The target is a bacterial protein containing a transposase IS200-like domain. Its site combines a helical stretch with neighbouring loops, and the binder is a 68-residue minibinder.

Target sequence: MRSRYKIVKNSNLYFITSTIVGWLPVFTEKIFCDIIVNSLTYCRQKKGLRLFAYVVMDTHIHLLVSSEAVSGIIRDFKSYTAREIIRIAKENQRKRLLKQFEFYKKGHKATSEYQVWQEGFHPQVVAQEDVFRQKVAYIHCNPVRRGLVEDAGHWVYSSAGNYLYGKGCIEIDQIEL

Starting binder: MPDPFSDREQERIARFMARLPEGSDEDADELLRLMEEAAEAPPEEQRAKRRAVFRRIRELARKYGLPA

Computed backbone of the complex, before any changes:
Amino acid sequence: MRSRYKIVKNSNLYFITSTIVGWLPVFTEKIFCDIIVNSLTYCRQKKGLRLFAYVVMDTHIHLLVSSEAVSGIIRDFKSYTAREIIRIAKENQRKRLLKQFEFYKKGHKATSEYQVWQEGFHPQVVAQEDVFRQKVAYIHCNPVRRGLVEDAGHWVYSSAGNYLYGKGCIEIDQIEL
Amino acid sequence: MPDPFSDREQERIARFMARLPEGSDEDADELLRLMEEAAEAPPEEQRAKRRAVFRRIRELARKYGLPA
Repeated sequence: MRSRYKIVKNSNLYFITSTIVGWLPVFTEKIFCDIIVNSLTYCRQKKGLRLFAYVVMDTHIHLLVSSEAVSGIIRDFKSYTAREIIRIAKENQRKRLLKQFEFYKKGHKATSEYQVWQEGFHPQVVAQEDVFRQKVAYIHCNPVRRGLVEDAGHWVYSSAGNYLYGKGCIEIDQIEL
Repeated sequence: MPDPFSDREQERIARFMARLPEGSDEDADELLRLMEEAAEAPPEEQRAKRRAVFRRIRELARKYGLPA
């Protein structure tokens, strides 16, 4: 009989939230969502990131991942995606958005710089199978809870389709217990 | 140092700013200036400066027929 609280062995397993400064709804546009999912694919293919679940919400992302180098991978992911978001915002002459990124820049630097992601890296360690299942459900149900869709599988920019239909906009990893 | 706006307040501001029409750049710039004043204010003044931001949001909501 398996315990409900079975520990996920050798997991280096983390639940991660990253939020756009000011809760700006950047990810209401496909072009910005694509930056996120393409970068997650790169991290899986080239950086050794295991991606078990994700969702791109309008203002933030949730990830359920495993890596021995998670801190460095997420730092690089945030740096790259921030640069791409700024580049596209400039190309599309999104002056109001750029001014808002400028407003949320922290620190005392004299130069004009933009801030895209809220600062900080606060991964939640996931050590138990029931917590892992709770996080997967949280991730997939988030768009439903927020009233954006009626069915988790209708949200394109999440792993819900991978779990429900074996197919999503990007590939994910399956956890081994 | 405390942020003058809570996460909920930031989200409210962001949602309102996203609804402003393209021809409202001067109003959007004024709102950002008020937010800067709140962020740079001494702690004892931050509540008043924060209230000024939301007062202006309500005024702009009426001007453009938007939810505040």

At the start, the binder's first helix lies against target Gly22, Trp23 and Leu24, while its second runs along target Arg96, Lys99 and Phe103. Structures and outcomes alike come from a model's predictions, not from measurements. Each mutant carries a single swap and is compared with the parent, the best design so far.

## Asp29 to tryptophan

We begin in the second helix with tryptophan in place of Asp29, which forms a salt bridge with target Lys99. The mutant is expected to be a weaker binder. The model cannot place it reliably, perhaps because the charge pair is gone.

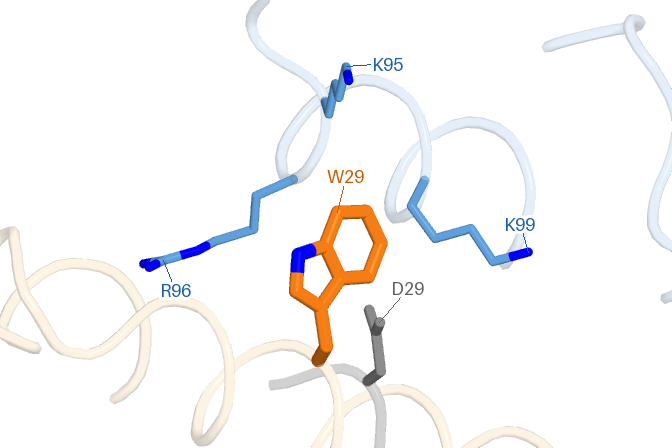
Tryptophan (orange) in place of Asp29 (gray), with target Lys95, Arg96 and Lys99 in blue. Dashes in these pictures mark polar contacts in a single prediction; only those that persist from model to model count as bonds in the text.

## Glu11 to asparagine

In the first helix, asparagine goes in place of Glu11, which rests against target Trp23. This comes out behind in the prediction. No dependable pose emerges, though asparagine may simply be too short to cover the indole ring.

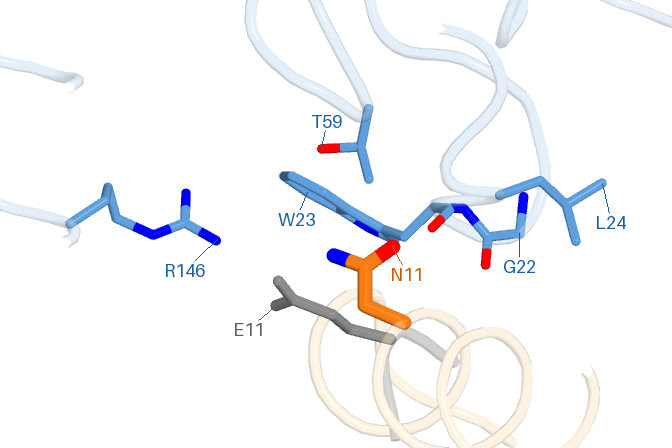
Asparagine in place of Glu11, overlaid on the parent's pose near target Trp23 and Arg146.

## Glu36 to glutamine

Glutamine in place of Glu36 removes a charge lying against target Phe103. By the model, the mutant is more likely to bind, and it becomes the parent. Gln36 keeps that contact, while binder Ala39 now meets Phe103 and binder Leu32 reaches target Gln100. A neutral amide probably suits the aromatic surface better than a carboxylate.

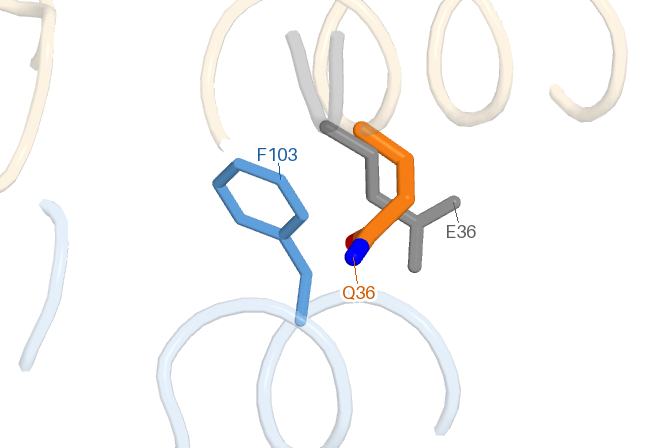
Glutamine in place of Glu36, beside target Phe103.

## Leu32 to valine

Next is valine in place of Leu32, which lies across target Lys99 and Gln100. A much weaker binder is expected. There is no trustworthy pose to inspect, but valine has less reach and is a poorer helix former, and either could matter.

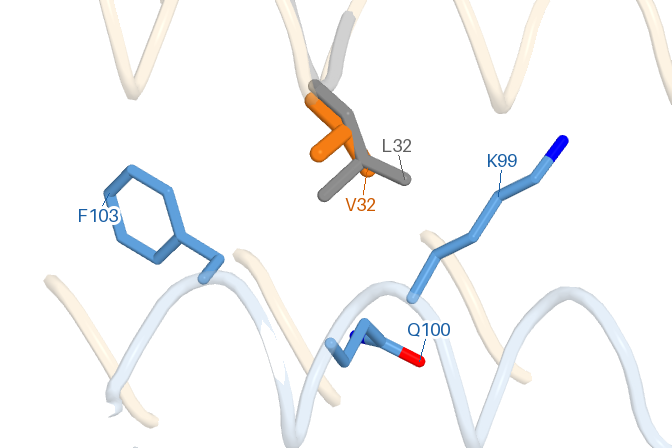
Valine in place of Leu32, overlaid on the parent's pose with target Lys99, Gln100 and Phe103.

## Glu22 to leucine

In the loop between these helices, leucine goes in place of Glu22, which only grazes target Arg96. The prediction puts this mutant behind. Leucine finds no lasting partner, and the contacts gained with Gln36 disappear, for reasons the structure leaves unclear.

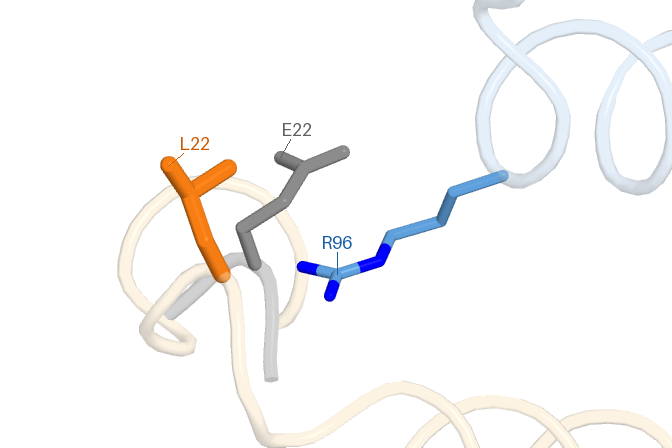
Leucine in place of Glu22, near target Arg96.

## Met17 to aspartate

Aspartate in place of Met17 changes a first-helix residue that touches target Arg96 and Gln100 and hydrogen-bonds to Arg96 through its backbone. The model finds binding far less likely and settles on no clear pose. A short, charged side chain presumably cannot reproduce methionine's packing.

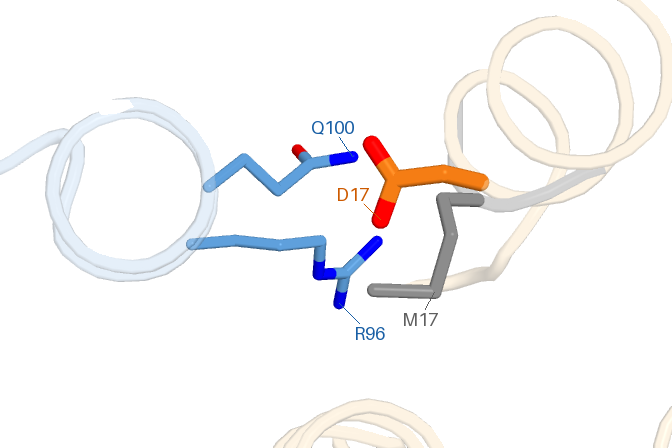
Aspartate in place of Met17, overlaid on the parent's pose beside target Arg96 and Gln100.

## Met17 to glutamate

Glutamate in place of Met17 brings a longer acid to the same spot by target Arg96 and Gln100. It comes out about level in the prediction, and the parent stays. The binder sits differently, however, with Glu17 against target Gly120, Phe121 and Pro123 and hydrogen-bonded to the Phe121 backbone. The tie is therefore no evidence that the original site accepts an acid.

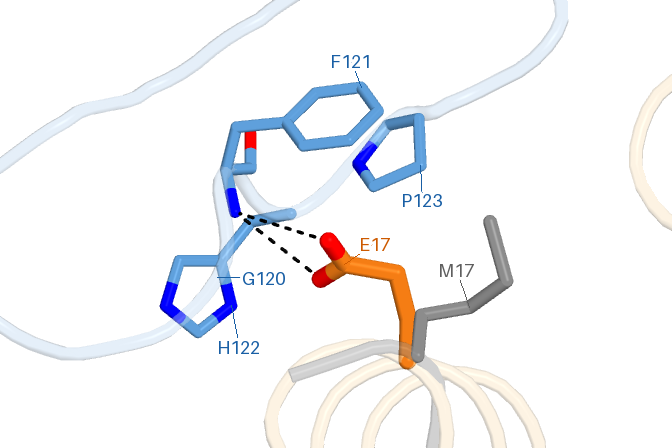
Glutamate in place of Met17, with the parent overlaid on the new pose near target Gly120, Phe121 and Pro123.

## Leu20 to histidine

This mutant has histidine in place of Leu20, a loop residue whose backbone hydrogen-bonds to target Arg96. Weaker binding is expected. That bond survives, but those from binder Met17 and Ser24 to Arg96 are lost, even as binder Phe5 picks up target Phe103. Leucine may help shape the loop around the arginine.

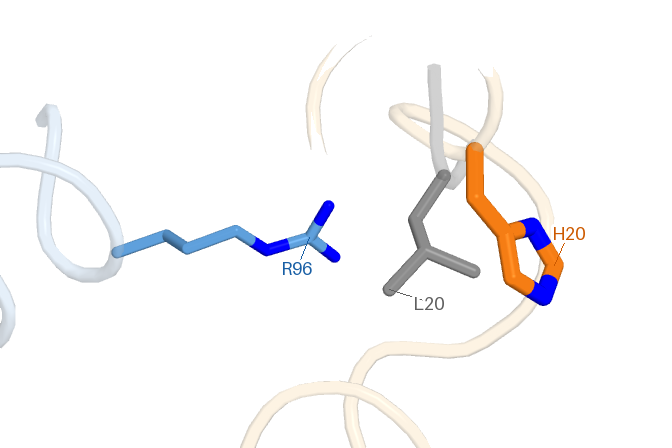
Histidine in place of Leu20, beside target Arg96.

## Asp7 to tyrosine

Tyrosine goes in place of Asp7, which both touches and hydrogen-bonds to target Trp23 from the first helix. The mutant falls far behind in the prediction. Its placement is uncertain, but the bulky ring probably cannot reproduce aspartate's short-range hydrogen bond.

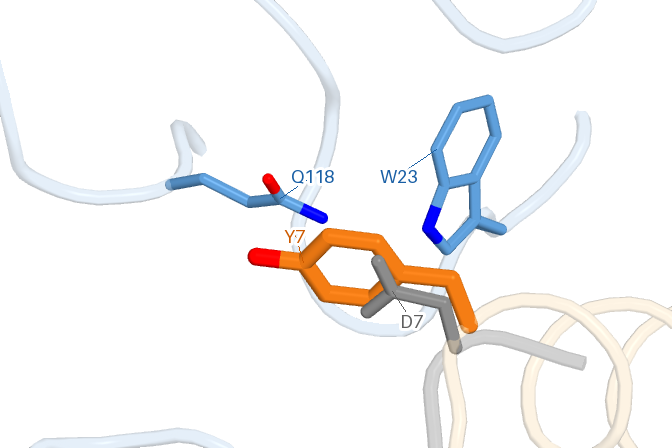
Tyrosine in place of Asp7, with target Trp23 and Gln118.

## Gln36 to tryptophan

Back at target Phe103, tryptophan goes in place of Gln36, which leans on that ring. This is expected to be a stronger binder, and the swap is kept. Trp36 stays on Phe103, joined by binder Phe5, and binder Asp3 gains a salt bridge to target Lys106, although Leu32 leaves target Gln100. The broad indole likely covers the phenyl ring better than glutamine or glutamate does.

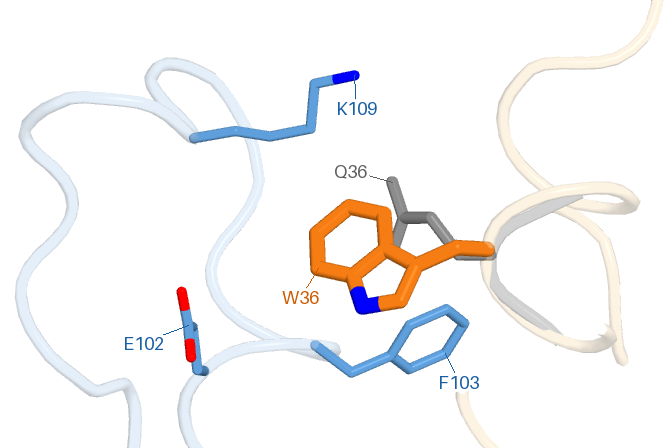
Tryptophan in place of Gln36, with target Glu102, Phe103 and Lys109.

## Ala28 to phenylalanine

Phenylalanine in place of Ala28 enlarges a second-helix residue touching target Arg96. The mutant comes out far ahead in the prediction and is the new parent. Phe28 spans target Arg96 and Gln100, and binder Leu32 gains target Phe103, while Met17 gives up its Gln100 contact and its hydrogen bond to Arg96. The ring plausibly fills space that alanine leaves empty.

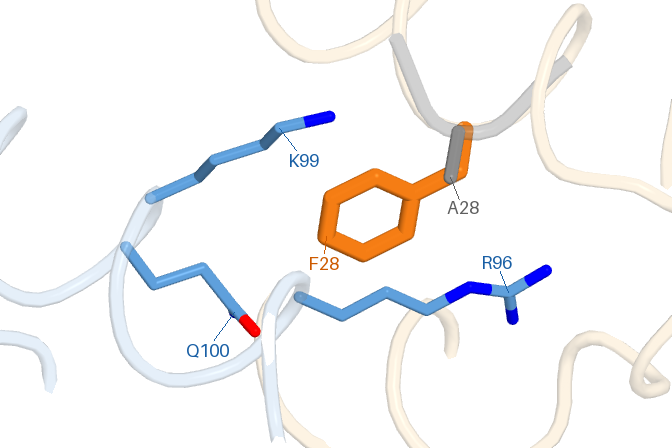
Phenylalanine in place of Ala28, with target Arg96, Lys99 and Gln100.

## Asp25 to glutamine

Here glutamine stands in place of Asp25, the salt-bridge partner of target Arg96. Binding is less likely, by the model. Gln25 still hydrogen-bonds to Arg96, and the backbone of binder Glu22 joins in, but these neutral bonds apparently do not make up for the charge pair.

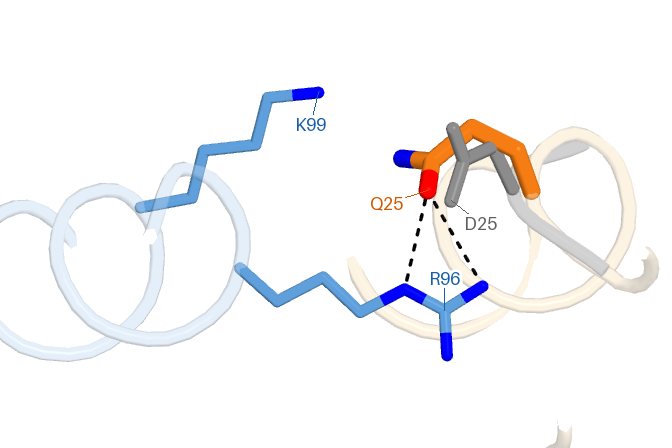
Glutamine in place of Asp25, near target Arg96 and Lys99.

## Phe28 to histidine

Histidine in place of Phe28 changes the ring lying on target Arg96 and Gln100. The result is predicted to be a much weaker binder. His28 keeps only Arg96, as alanine did, which suggests that this position needs a larger, less polar ring that also covers Gln100.

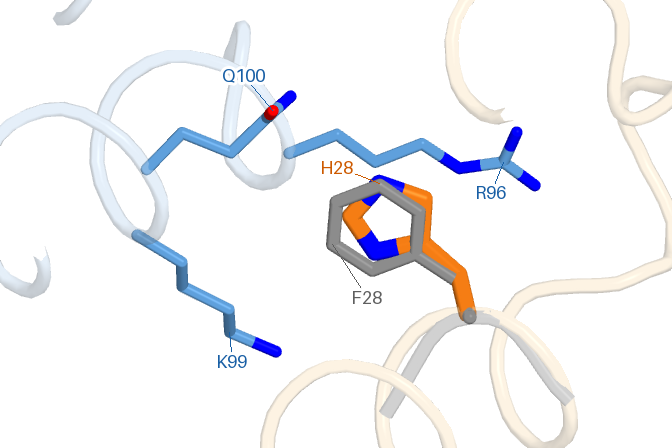
Histidine in place of Phe28, with target Arg96, Lys99 and Gln100.

## Ala14 to glutamate

Glutamate goes in place of Ala14, whose methyl group meets target Leu24. The model makes this mutant far less likely to bind and offers no convincing pose. A close, nonpolar contact probably accommodates neither the length nor the charge.

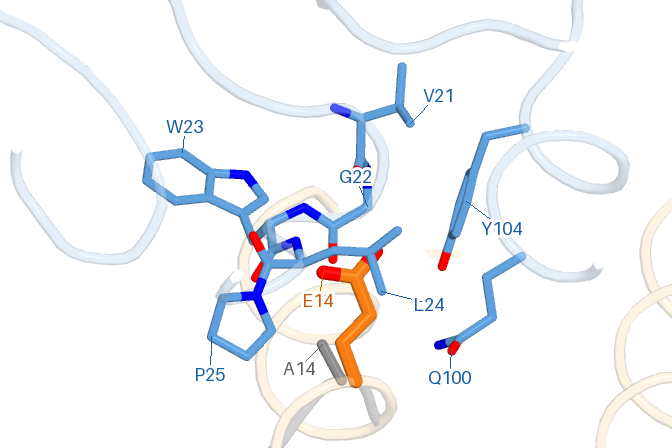
Glutamate in place of Ala14, overlaid on the parent's pose near target Trp23, Leu24 and Tyr104.

## Pro21 to tyrosine

Tyrosine in place of Pro21 alters another loop residue whose backbone bonds to target Arg96. It lands far behind in the prediction. Tyr21 keeps the bond and lies against target Arg96 and Leu97, but the binder shifts: Asp7 leaves target Trp23 for Arg145, and Gln10 loses target Gly22. The added packing seems to come at the cost of the first helix's seating.

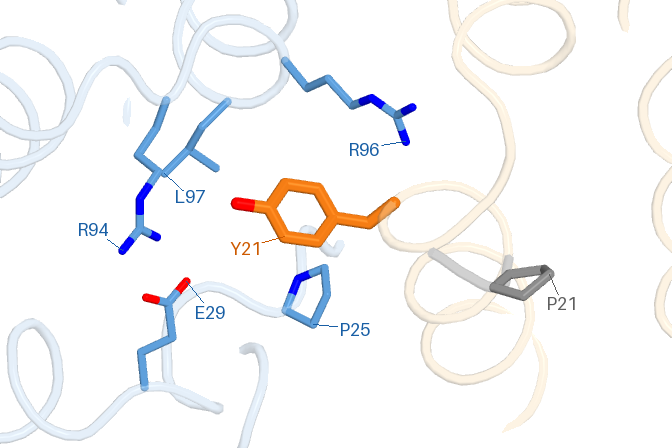
Tyrosine in place of Pro21, with the parent overlaid on the new pose near target Arg96 and Leu97.

## Ala18 to glutamate

Now glutamate goes in place of Ala18, which just brushes target Pro25. Predicted binding is essentially unchanged, so alanine stays. Glu18 rests on Pro25, and binder Phe5 and Trp36 add contacts with target Phe103 and Glu102, respectively. This position likely has more room than position 14, a turn earlier.

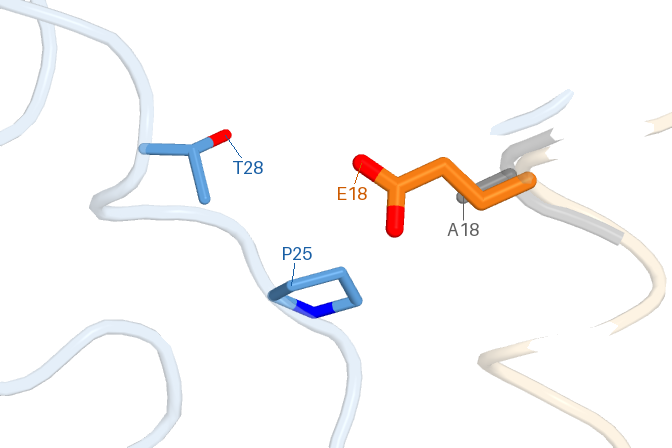
Glutamate in place of Ala18, near target Pro25 and Thr28.

## Phe5 to methionine

Methionine in place of Phe5 changes a loop residue in glancing contact with target Phe103. Mutant and parent come out about even in the prediction, and the swap is not kept. Met5 has no consistent partner, suggesting that this position contributes little. Binder Gln10 trades its contact with target Tyr104 for a hydrogen bond to the Gly22 backbone, and binder Glu11 pairs with target Arg146.

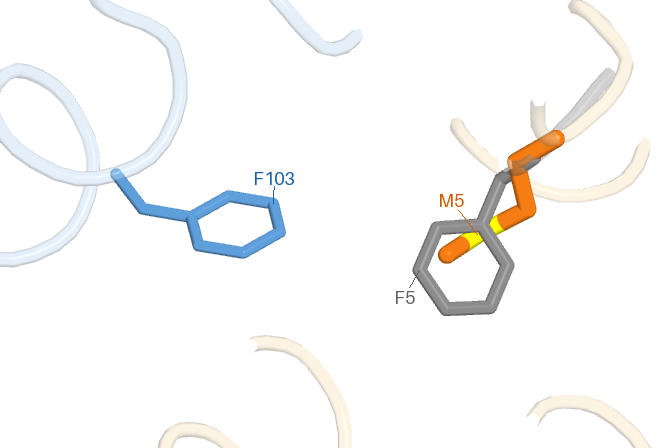
Methionine in place of Phe5, near target Phe103.

## What the target wants

The best design carries phenylalanine in place of Ala28 and tryptophan in place of Glu36, and is expected to be a much stronger binder than the start.

Final binder: MPDPFSDREQERIARFMARLPEGSDEDFDELLRLMWEAAEAPPEEQRAKRRAVFRRIRELARKYGLPA

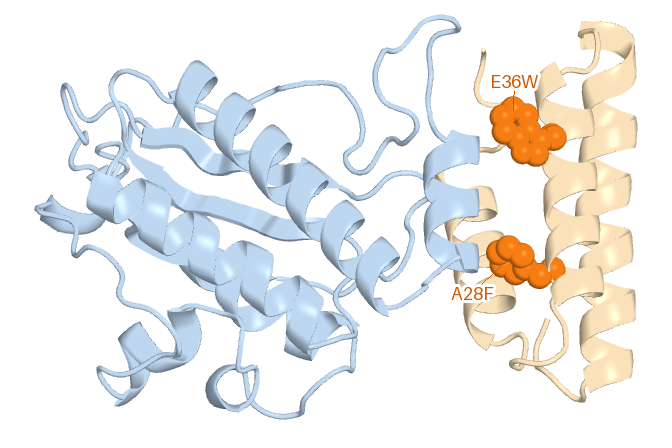
The final complex, with the target pale blue, the binder pale orange and the changed side chains, Phe28 and Trp36, as orange spheres.

The predictions favor large nonpolar side chains along the binder's second helix: Phe28 over target Arg96 and Gln100, Leu32 across Lys99 and Phe103, and Trp36 on Phe103 alongside Met35 and Ala39. They also favor acids at binder positions 25 and 29, paired with target Arg96 and Lys99, and a loop that keeps Leu20 and Pro21 and offers its backbone to Arg96. On the first helix, the preferred residues are Asp7 and Glu11 against target Trp23 and a small Ala14 against target Leu24.

By the model, the things to avoid are breaking those salt bridges, shrinking the side chains at 28 or 32, and putting bulk at 7 or a long acid at 14. Extra contacts are not enough by themselves, especially when they come with a shift that pulls Asp7 away from target Trp23.